Changing an antibody Fv against a tail assembly chaperone

The target is a tail assembly chaperone, a protein that helps a bacteriophage build its tail. The binding site was mostly helical, with a mix of hydrophobic and charged side chains.

Target sequence: MILQTANGPKEIKVADLDFTNLMCDLEDHDVDVMGLLDDDTRENMKIFKTIRAIIAVLTGTKDLTKAGKILSEHLKYGGSMDEVMEAFTEAMKTAGFGEEAEEPPKSGGKKTKAATE

Starting antibody: VH: DVQLQESGPSLVKPSQTLSLTCSVTGDSVGKKFWSWIRKFPGNRLEYMGYVFITGSTSYNPSLKSRISITRDTSKNQYYLDLNSVTTEDTATYYCANGFLEYWGQGTLVTVSA VL: DIVLTQSPATLSVTPGNSVSLSCRASQSDELGFHWYQQKSHESPRLLIKFISILDSGIPSRFSGSGSGTDFTLSINSVETEDFGMYFCQQFDFLRATFGGGTKLEIK

Predicted complex (target, then binder):
């Protein structure tokens, strides 16, 4: 994930989270992941608080005040909220959320689900 | 370097479906969420809806029975369909990214008999 | 549903004078509050994001302020290129709501 700063763009490595840890970490910051993916529940969420919590989880900062400062600096120096949402979506896919997958015929140790149209 | 361009008919008859295309260059339609907005002749802006990163949609409640927003990631395009149009749907239609940071040029659609 | 009420509907000003445009939200809520400029035959242009952050390339004579439900766009020493429509906008999560607009015109 690339965040804009006063000193130019910085690449921040997104934590490699499994499904359970991603869900728990987001819930600890009052983000209901099922609500993000459900149109009706999504309409009741606060965008700035949600984006800040996503930053806290993906960067590992664990501090909403620090995550808020990171977001504010990113926006001040030409960053977009699209970059944070794209990183969140990729983290969700890596954790296997929102996909139905057939497991590989061999034990690969990771679940991969194919999306159903 | 991201560019958005609306295309479609400039004239539609009442009761028909208005269909518009947004062509996106410099970014991937499948990796972001995308919006449609229109501006009426009285300079009033109306947010119409978005298609989300997952392909799910959310629409302005006033349009919910008539609107459909879809996408084709292989063509890097997303679409607006507005059914059963009336002369009150005459407006300039804009595509934009979901956070409304960059917009297309807009296309005027007139609904007239 | 969030309703944004802009006032005045039309504001006449002599170039060189300063002005303030008002926008009132029906709910005291989210910081996702933005201002747009639209000149004739152009697309909307983002001016100010998140209440007070100038977008890239926007002149420093523009500023935004506000809290709760009351928000203000200020233009210090209006220039002839500033005439046009101004819209406030707020997100209800990912859906946007726009104000009715203020027309800034030459006096």
């Amino acid at each position: 994930m690339i965040l804009q700063t006063a000193n130019g763009p910085k690449e921040i490595k997104v934590a490699d989270l499994d499904f359970t840890n991603l869900m728990c970490d987001l819930e600890d910051h009052d983000v209901d992941v099922m609500g993000l993916l459900d149109d009706d529940t999504r309409e009741n969420m606060k965008i700035f608080k949600t984006i800040r919590a996503i930053i806290a989880v993906l960067t590992g900062t664990k501090d909403l005040t620090k995550a808020g400062k990171i977001l504010s600096e990113h926006l001040k120096y030409g960053g977009s909220m699209d970059e944070v949402m794209e990183a969140f979506t990729e983290a969700m896919k890596t954790a296997g959320f929102g996909e139905e997958a057939e497991e590989p015929p061999k034990s690969g140790g990771k679940k991969t689900k194919a999306a159903t149209e | 370097d991201v560019q958005l361009q609306e295309s479609g008919p400039s004239l539609v008859k009442p009761s028909q479906t208005l269909s518009l295309t947004c062509s996106v260059t410099g970014d991937s339609v499948g990796k972001k969420f995308w919006s449609w907005i229109r501006k009426f002749p009285g300079n009033r802006l109306e947010y119409m809806g978005y298609v989300f990163i997952t392909g799910s949609t959310s629409y302005n409640p006033s349009l919910k029975s008539r609107i459909s927003i879809t996408r084709d990631t292989s063509k890097n395009q997303y679409y607006l369909d507005l059914n059963s149009v009336t002369t009150e749907d005459t407006a300039t239609y804009y595509c934009a990214n979901g956070f409304l940071e960059y917009w297309g040029q807009g296309t005027l659609v007139t609904v007239s008999a | 549903d969030i309703v944004l009420t802009q006032s005045p509907a039309t504001l006449s000003v002599t170039p060189g004078n300063s002005v303030s445009l008002s926008c009132r939200a029906s709910q005291s809520d989210e910081l996702g509050f933005h201002w747009y400029q639209q000149k004739s035959h152009e697309s909307p242009r983002l001016l100010i994001k998140f209440i007070s952050i100038l977008d890239s390339g926007i002149p420093s004579r523009f500023s935004g302020s506000g809290s709760g439900t009351d928000f203000t766009l200020s233009i210090n020493s209006v220039e002839t290129e500033d005439f046009g429509m101004y819209f406030c906008q707020q997100f209800d999560f990912l859906r946007a709501t726009f104000g009715g607009g203020t027309k800034l015109e030459i006096k």

Nothing was measured in a lab; every structure and effect on binding was computed. Numbering is sequential along each chain, and each design was made from the best design so far.

By the model's reckoning, light-chain Phe91→Leu + Phe93→Trp + Leu94→Ala made a stronger binder than the start. In CDR-L3, Trp93 kept the phenylalanine's contacts around target Leu36, Arg42 and Ile47, reached Lys46 and Met85, and hydrogen-bonded to Thr50. Its larger ring, which carries an NH donor, plausibly suited this partly polar patch. Leu91 still met target Ile47, and Ala94 settled against target Glu43. The pose shifted, giving heavy-chain Lys31 a salt bridge to target Glu90. No single change could be credited, and all three were carried forward.

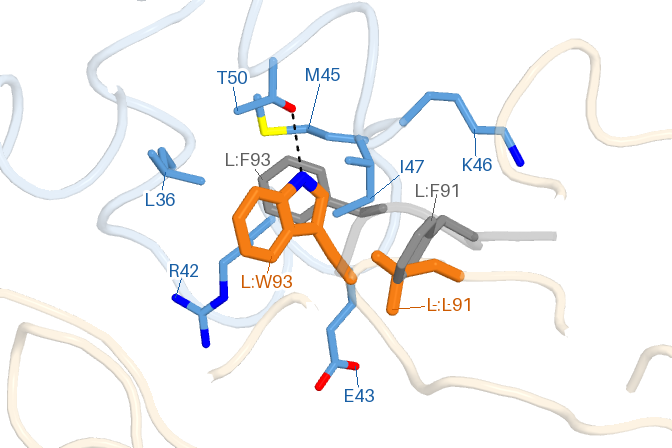
Light-chain Phe93→Trp and Phe91→Leu near target Arg42, Ile47 and Thr50, with old side chains gray, new ones orange and target residues blue. Here and below, any dashes link polar atoms that lie close in one sampled model; only those that persist from model to model count as bonds in the text.

Heavy-chain Lys32→His + Phe99→His with light-chain Leu31→Tyr + Ser56→Thr sharply decreased predicted affinity. The complex could not be placed reliably, so any explanation rests on the old contacts. Phe99 had nestled among target Ile47, Ile51, Met81 and Met85, and Lys32 had paired with target Asp82. Histidine, polar and mostly neutral, probably replaced neither well.

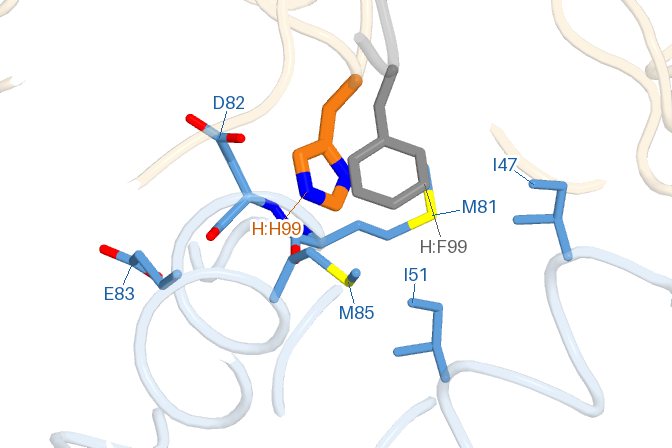
Heavy-chain Phe99→His, overlaid on the earlier pose, among target Ile47, Ile51, Met81 and Met85.

Predicted affinity following heavy-chain Lys31→Asp + Tyr50→Asp + Tyr102→Asn with light-chain Ala94→Lys turned out far lower. No dependable pose emerged. Asp31 would face target Glu86 and Glu90, likely turning attraction into repulsion. The two tyrosines had also supplied hydrogen bonds to target Arg42 and Asp82, which shorter side chains might not reach.

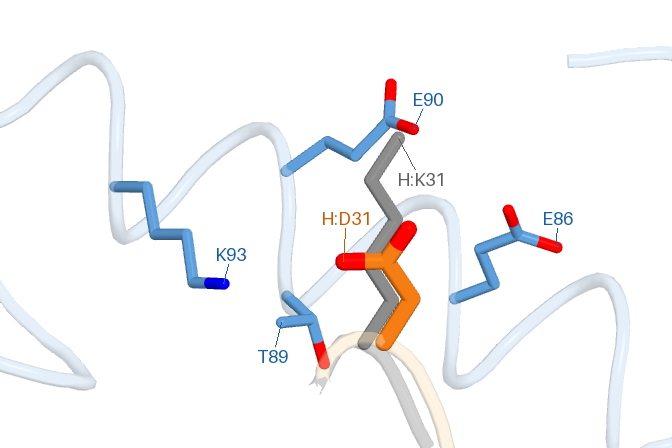
Heavy-chain Lys31→Asp, overlaid on the earlier pose, near target Glu86 and Glu90.

The heavy-chain Thr57→Ser + Phe99→Trp and light-chain Ser52→Asp substitutions greatly reduced computed affinity. The binding geometry was uncertain, and the old contacts did not reveal why. Phe99 had occupied the hydrophobic patch around target Met81, whereas Thr57 had only grazed target Asp39 and Ser52 had no lasting contact.

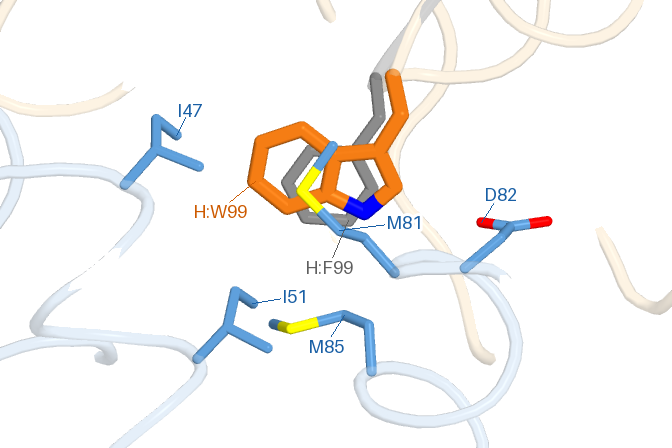
Heavy-chain Phe99→Trp, overlaid on the earlier pose, near target Ile51, Met81 and Met85.

The model rated heavy-chain Phe52→Leu + Ser56→Tyr + Phe99→Asn with light-chain Leu54→Phe a much weaker binder than the best design so far. It found no convincing pose. Phe52 had rested against target Leu36, Arg42 and Met85, so removing its ring along with that of Phe99 probably cost considerable hydrophobic contact. A bulky tyrosine may also have disrupted Ser56's hydrogen bond to target Asp39.

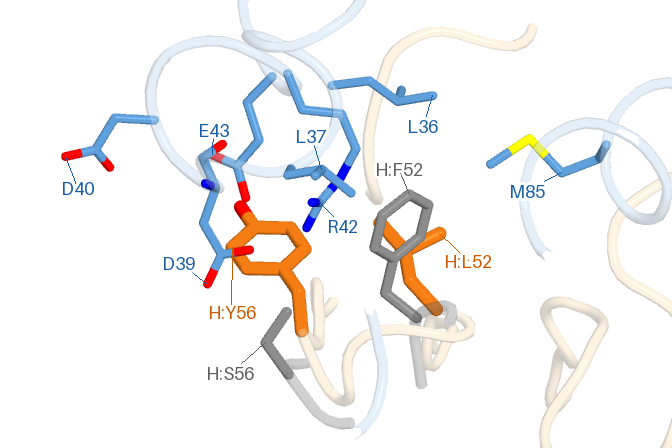
Heavy-chain Ser56→Tyr and Phe52→Leu, overlaid on the earlier pose, near target Leu36, Asp39 and Arg42.

Heavy-chain Gly30→Ser + Phe52→Trp + Ile53→Lys + Asn97→Arg cut expected affinity steeply. The pose was unresolved. Asn97 had sat against target Asp82, where arginine's charge looks attractive but its length may not fit. Trp52 may have added crowding, and Lys53 would bring a charge near hydrophobic target Met85.

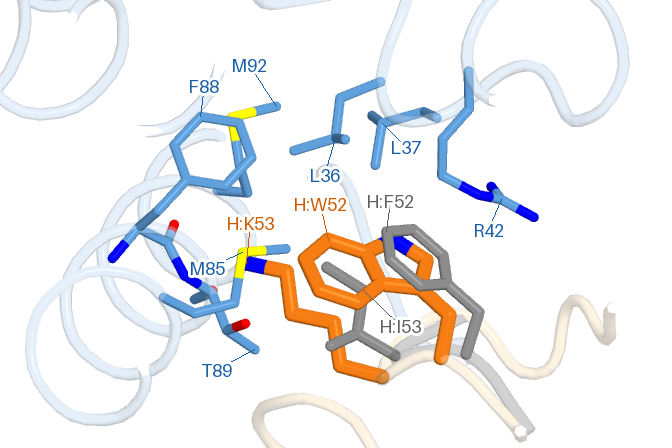
Heavy-chain Phe52→Trp and Ile53→Lys, overlaid on the earlier pose, near target Arg42, Met85 and Thr89.

After heavy-chain Phe52→Gln with light-chain Asp29→Tyr + Asp92→Gly, modelled affinity was far lower. Both aspartates had formed salt bridges with target Lys46, which neutral replacements cannot do. Losing those and the Phe52 ring was a plausible cause, though there was no reliable structure to check.

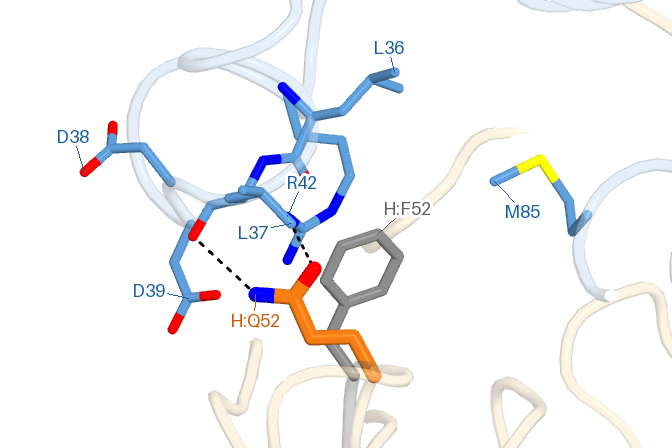
Heavy-chain Phe52→Gln near target Leu36, Arg42 and Met85.

Substituting heavy-chain Lys32→Asp + Tyr50→Ser + Phe52→Arg and light-chain Ser56→Gly severely reduced predicted affinity. The model could not settle on a complex, and charge repulsion was a likely reason. Asp32 would face target Asp82 and Glu86, while Arg52 would sit beside target Arg42.

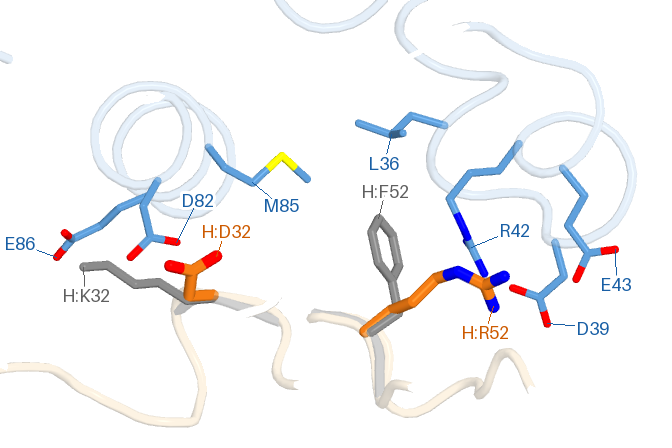
Heavy-chain Phe52→Arg and Lys32→Asp, overlaid on the earlier pose, near target Arg42, Asp82 and Glu86.

By the model's estimate, heavy-chain Asn97→Tyr + Tyr102→His with light-chain Leu54→Glu bound much more weakly than the best design so far. No trustworthy pose resulted. In CDR-H3, Asn97 and Tyr102 had both leaned on target Asp82, with Tyr102 hydrogen-bonding to it. A ring at 97 may have crowded that spot, and the shorter His102 may have missed the bond. Leu54 had only brushed target Leu75.

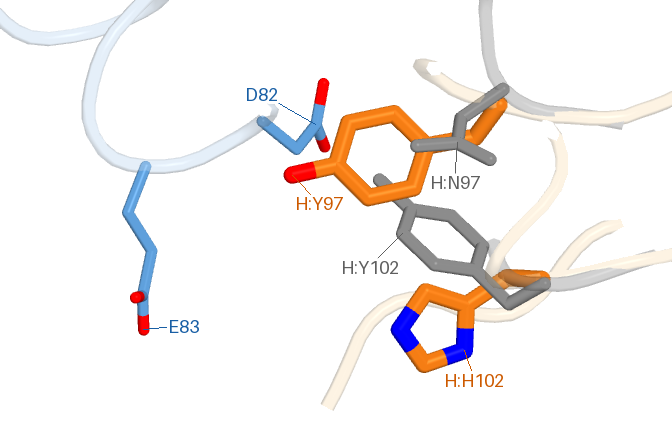
Heavy-chain Asn97→Tyr and Tyr102→His, overlaid on the earlier pose, near target Asp82 and Glu83.

Heavy-chain Phe99→Tyr with light-chain Ser56→Phe + Asp92→Val greatly decreased computed affinity. In a shifted pose, Tyr99 kept most of its neighbours but lost target Ile51, and Val92 gave up the salt bridge to target Lys46. Heavy-chain Lys31 and Lys32 lost their salt bridges too. Phe56 settled against target Tyr77 and Gly78, apparently too little to make up for those charge pairs.

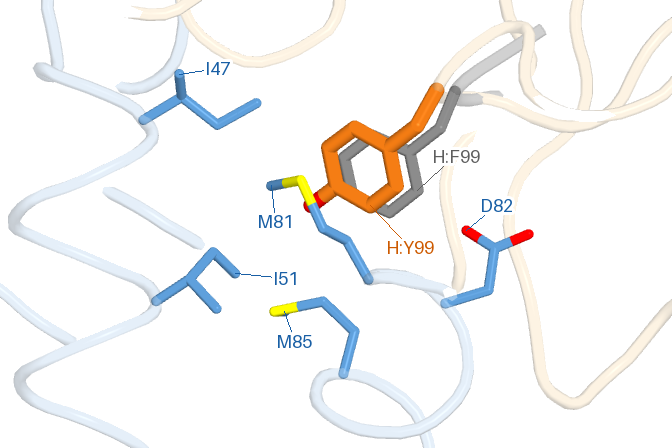
Heavy-chain Phe99→Tyr near target Ile47, Ile51, Met81 and Met85.

Predicted affinity following heavy-chain Lys32→Gln + Phe52→His + Ser58→Tyr with light-chain Trp93→Asp came out far lower. The pose was uncertain, but a small, charged aspartate could hardly cover the surface Trp93 had spanned across target Leu36, Met45 and Ile47. Neutral Gln32 would also forfeit the salt bridge to target Asp82.

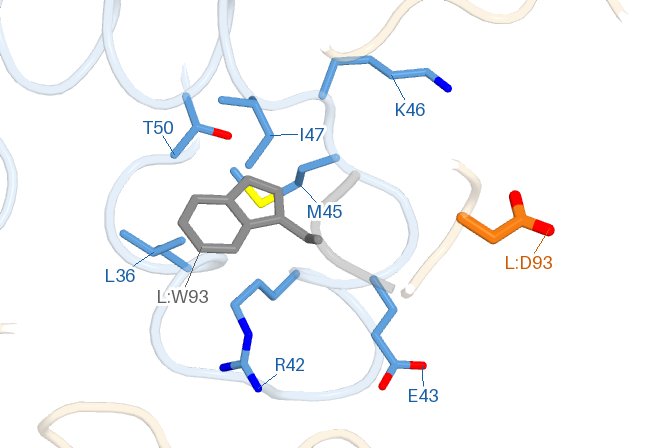
Light-chain Trp93→Asp, overlaid on the earlier pose, near target Leu36, Met45, Ile47 and Thr50.

The heavy-chain Lys32→Tyr and light-chain Trp93→Asp + Ala94→Arg substitutions drastically reduced modelled affinity. Again the complex was poorly defined, and again the tryptophan and the Lys32 charge were removed together, so their costs could not be separated. Any pairing of Arg94 with target Glu43 seemingly did not compensate.

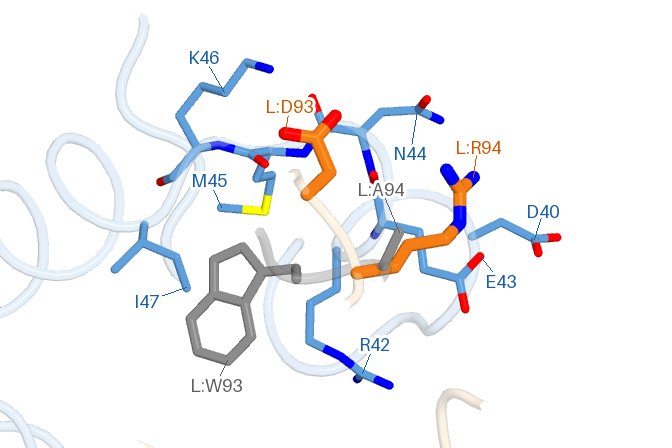
Light-chain Trp93→Asp and Ala94→Arg, overlaid on the earlier pose, near target Arg42, Glu43 and Ile47.

The model judged heavy-chain Val29→Ile + Thr57→Ser + Phe99→Trp with light-chain Ala96→Ser a stronger binder than the best design so far. Trp99 lost target Ile47 and Asp82 but stayed against Ile51, Met81 and Met85, adding a hydrogen bond to the Met81 backbone that a phenyl ring cannot make. As the pose shifted, heavy-chain Lys31 and Ile53 closed on target Thr89, and heavy-chain Tyr50 bonded to target Glu43. The other changed residues made little or no contact, and all four were carried forward. The same Thr57→Ser + Phe99→Trp pair had fared badly alongside light-chain Ser52→Asp, suggesting that the aspartate was harmful or that Ile29 or Ser96 gave indirect support.

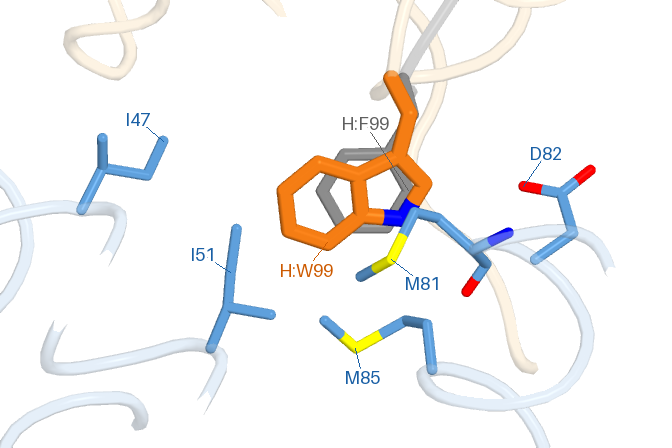
Heavy-chain Phe99→Trp near target Ile51, Met81 and Met85.

Heavy-chain Ile53→Phe + Ser58→Gly with light-chain Glu30→Asp left predicted affinity about the same. Phe53 kept target Met85, Phe88 and Thr89 and reached Leu37, while Asp30 preserved the salt bridge to target Arg52. Gly58, however, lost a hydrogen bond to target Arg42, and light-chain Trp93 slipped off target Thr50. Gains and losses probably cancelled, and the changes were not kept.

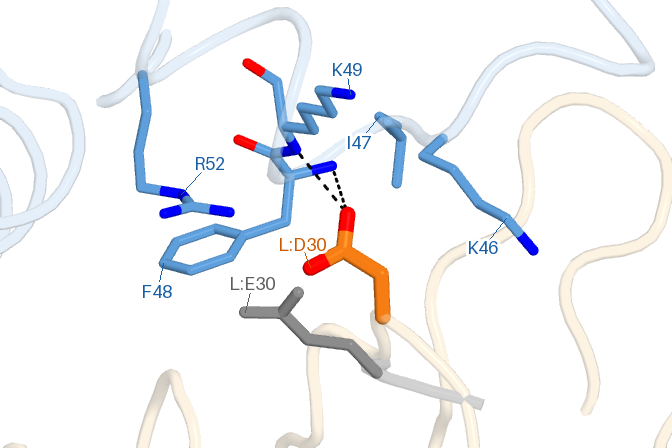
Light-chain Glu30→Asp near target Lys46, Phe48, Lys49 and Arg52.

After heavy-chain Asn97→His + Glu101→Leu with light-chain Asp29→Glu + Glu30→Val, expected affinity was far lower. No reliable structure emerged. Although close to the like-charged target Asp82, Glu101 had hydrogen-bonded to target Ser80 and the Met81 backbone, which a leucine side chain cannot do. Val30 would also lose the salt bridge to target Arg52. Both losses probably contributed.

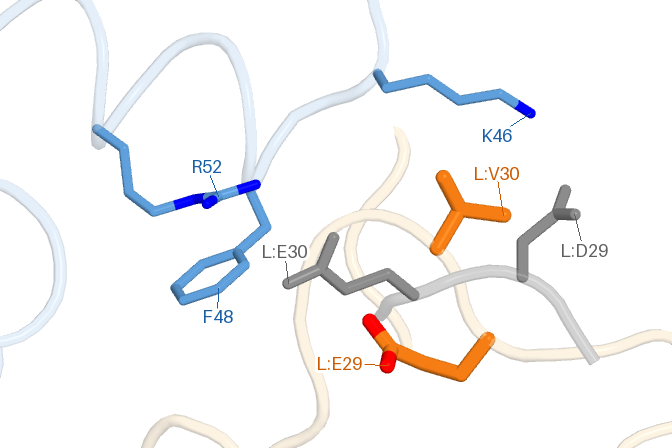
Light-chain Glu30→Val and Asp29→Glu, overlaid on the earlier pose, near target Lys46, Phe48 and Arg52.

Substituting heavy-chain Ser28→Asp + Ile53→Leu + Ser58→Gly and light-chain Glu30→Asp reduced computed affinity. In a shifted pose, Leu53 kept target Met85 but lost Phe88 and Thr89, and Asp30 no longer paired with target Arg52. Gly58 and Asp30 had been tolerated alongside Phe53, so suspicion fell on Leu53's shape or on an indirect effect of Asp28, which made no lasting contact.

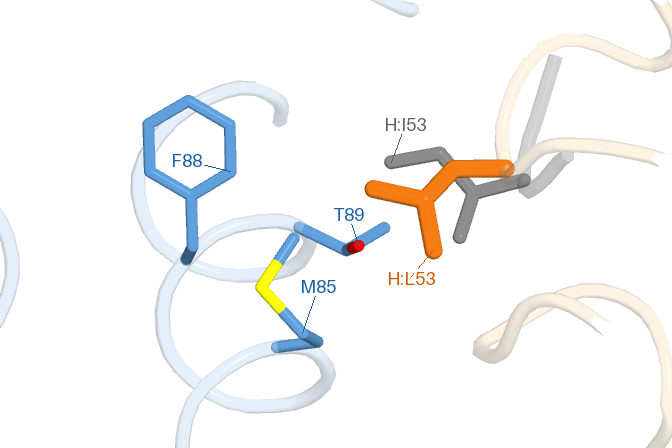
Heavy-chain Ile53→Leu near target Met85, Phe88 and Thr89.

By the model's reckoning, heavy-chain Lys31→Arg + Tyr50→Trp + Ser58→Asp + Glu101→Ser made a much weaker binder than the best design so far. Its pose remained in doubt. Arg31 kept the positive charge, but Trp50 lacked the hydroxyl that had sat by target Arg42 and Glu43, and Asp58 might repel Glu43. Ser101 was probably too short to keep the glutamate's hydrogen bonds.

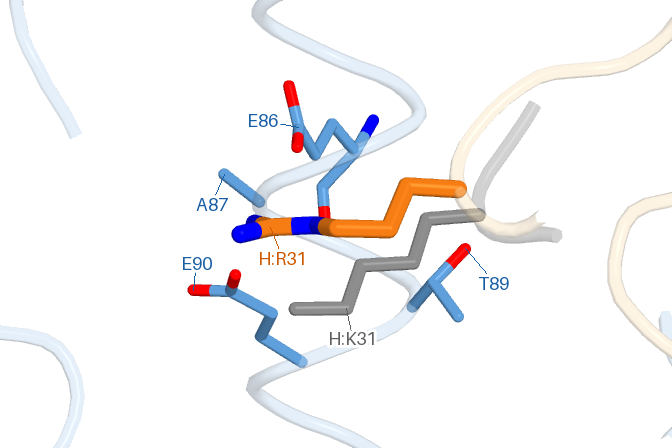
Heavy-chain Lys31→Arg, overlaid on the earlier pose, near target Glu86, Thr89 and Glu90.

The best design overall combined heavy-chain Val29→Ile + Thr57→Ser + Phe99→Trp with light-chain Phe91→Leu + Phe93→Trp + Leu94→Ala + Ala96→Ser. It was predicted to bind far better than the start, with a confidently modelled interface.

Final antibody: VH: DVQLQESGPSLVKPSQTLSLTCSVTGDSIGKKFWSWIRKFPGNRLEYMGYVFITGSSSYNPSLKSRISITRDTSKNQYYLDLNSVTTEDTATYYCANGWLEYWGQGTLVTVSA VL: DIVLTQSPATLSVTPGNSVSLSCRASQSDELGFHWYQQKSHESPRLLIKFISILDSGIPSRFSGSGSGTDFTLSINSVETEDFGMYFCQQLDWARSTFGGGTKLEIK

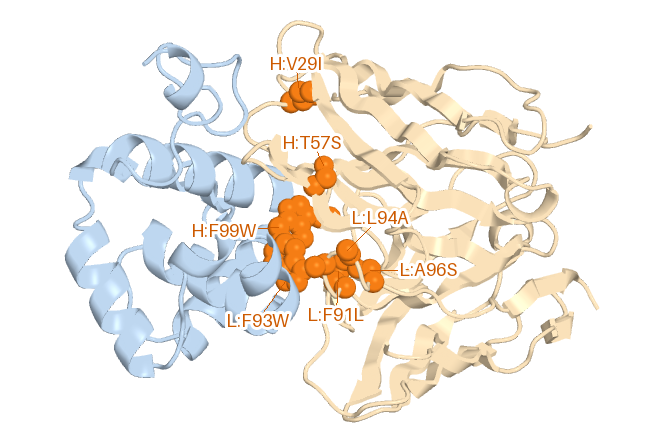
The final complex, with the target pale blue, the antibody pale orange and side chains that differ from the start as orange spheres.

Against this target, the predictions favored large aromatic side chains that can also hydrogen-bond: tryptophan at heavy-chain 99 against target Ile51, Met81 and Met85, and at light-chain 93 against target Leu36, Arg42 and Ile47. Beside them, they favored heavy-chain Phe52 and a hydrophobic residue at heavy-chain 53 that reaches target Phe88 and Thr89.

Around that core, they favored complementary charges, with heavy-chain Lys31 and Lys32 facing target Glu90 and Asp82, and acidic light-chain residues 29 and 30 facing target Lys46 and Arg52. They also favored keeping the hydrogen bonds from heavy-chain Tyr50 to target Arg42 and Glu43, and from heavy-chain Asn97, Glu101 and Tyr102 to target Ser80 through Asp82. They argued against reversing or neutralizing those charges, replacing the core rings with small polar groups, or crowding target Asp82. Because every design changed several residues at once, each of these preferences remains an inference.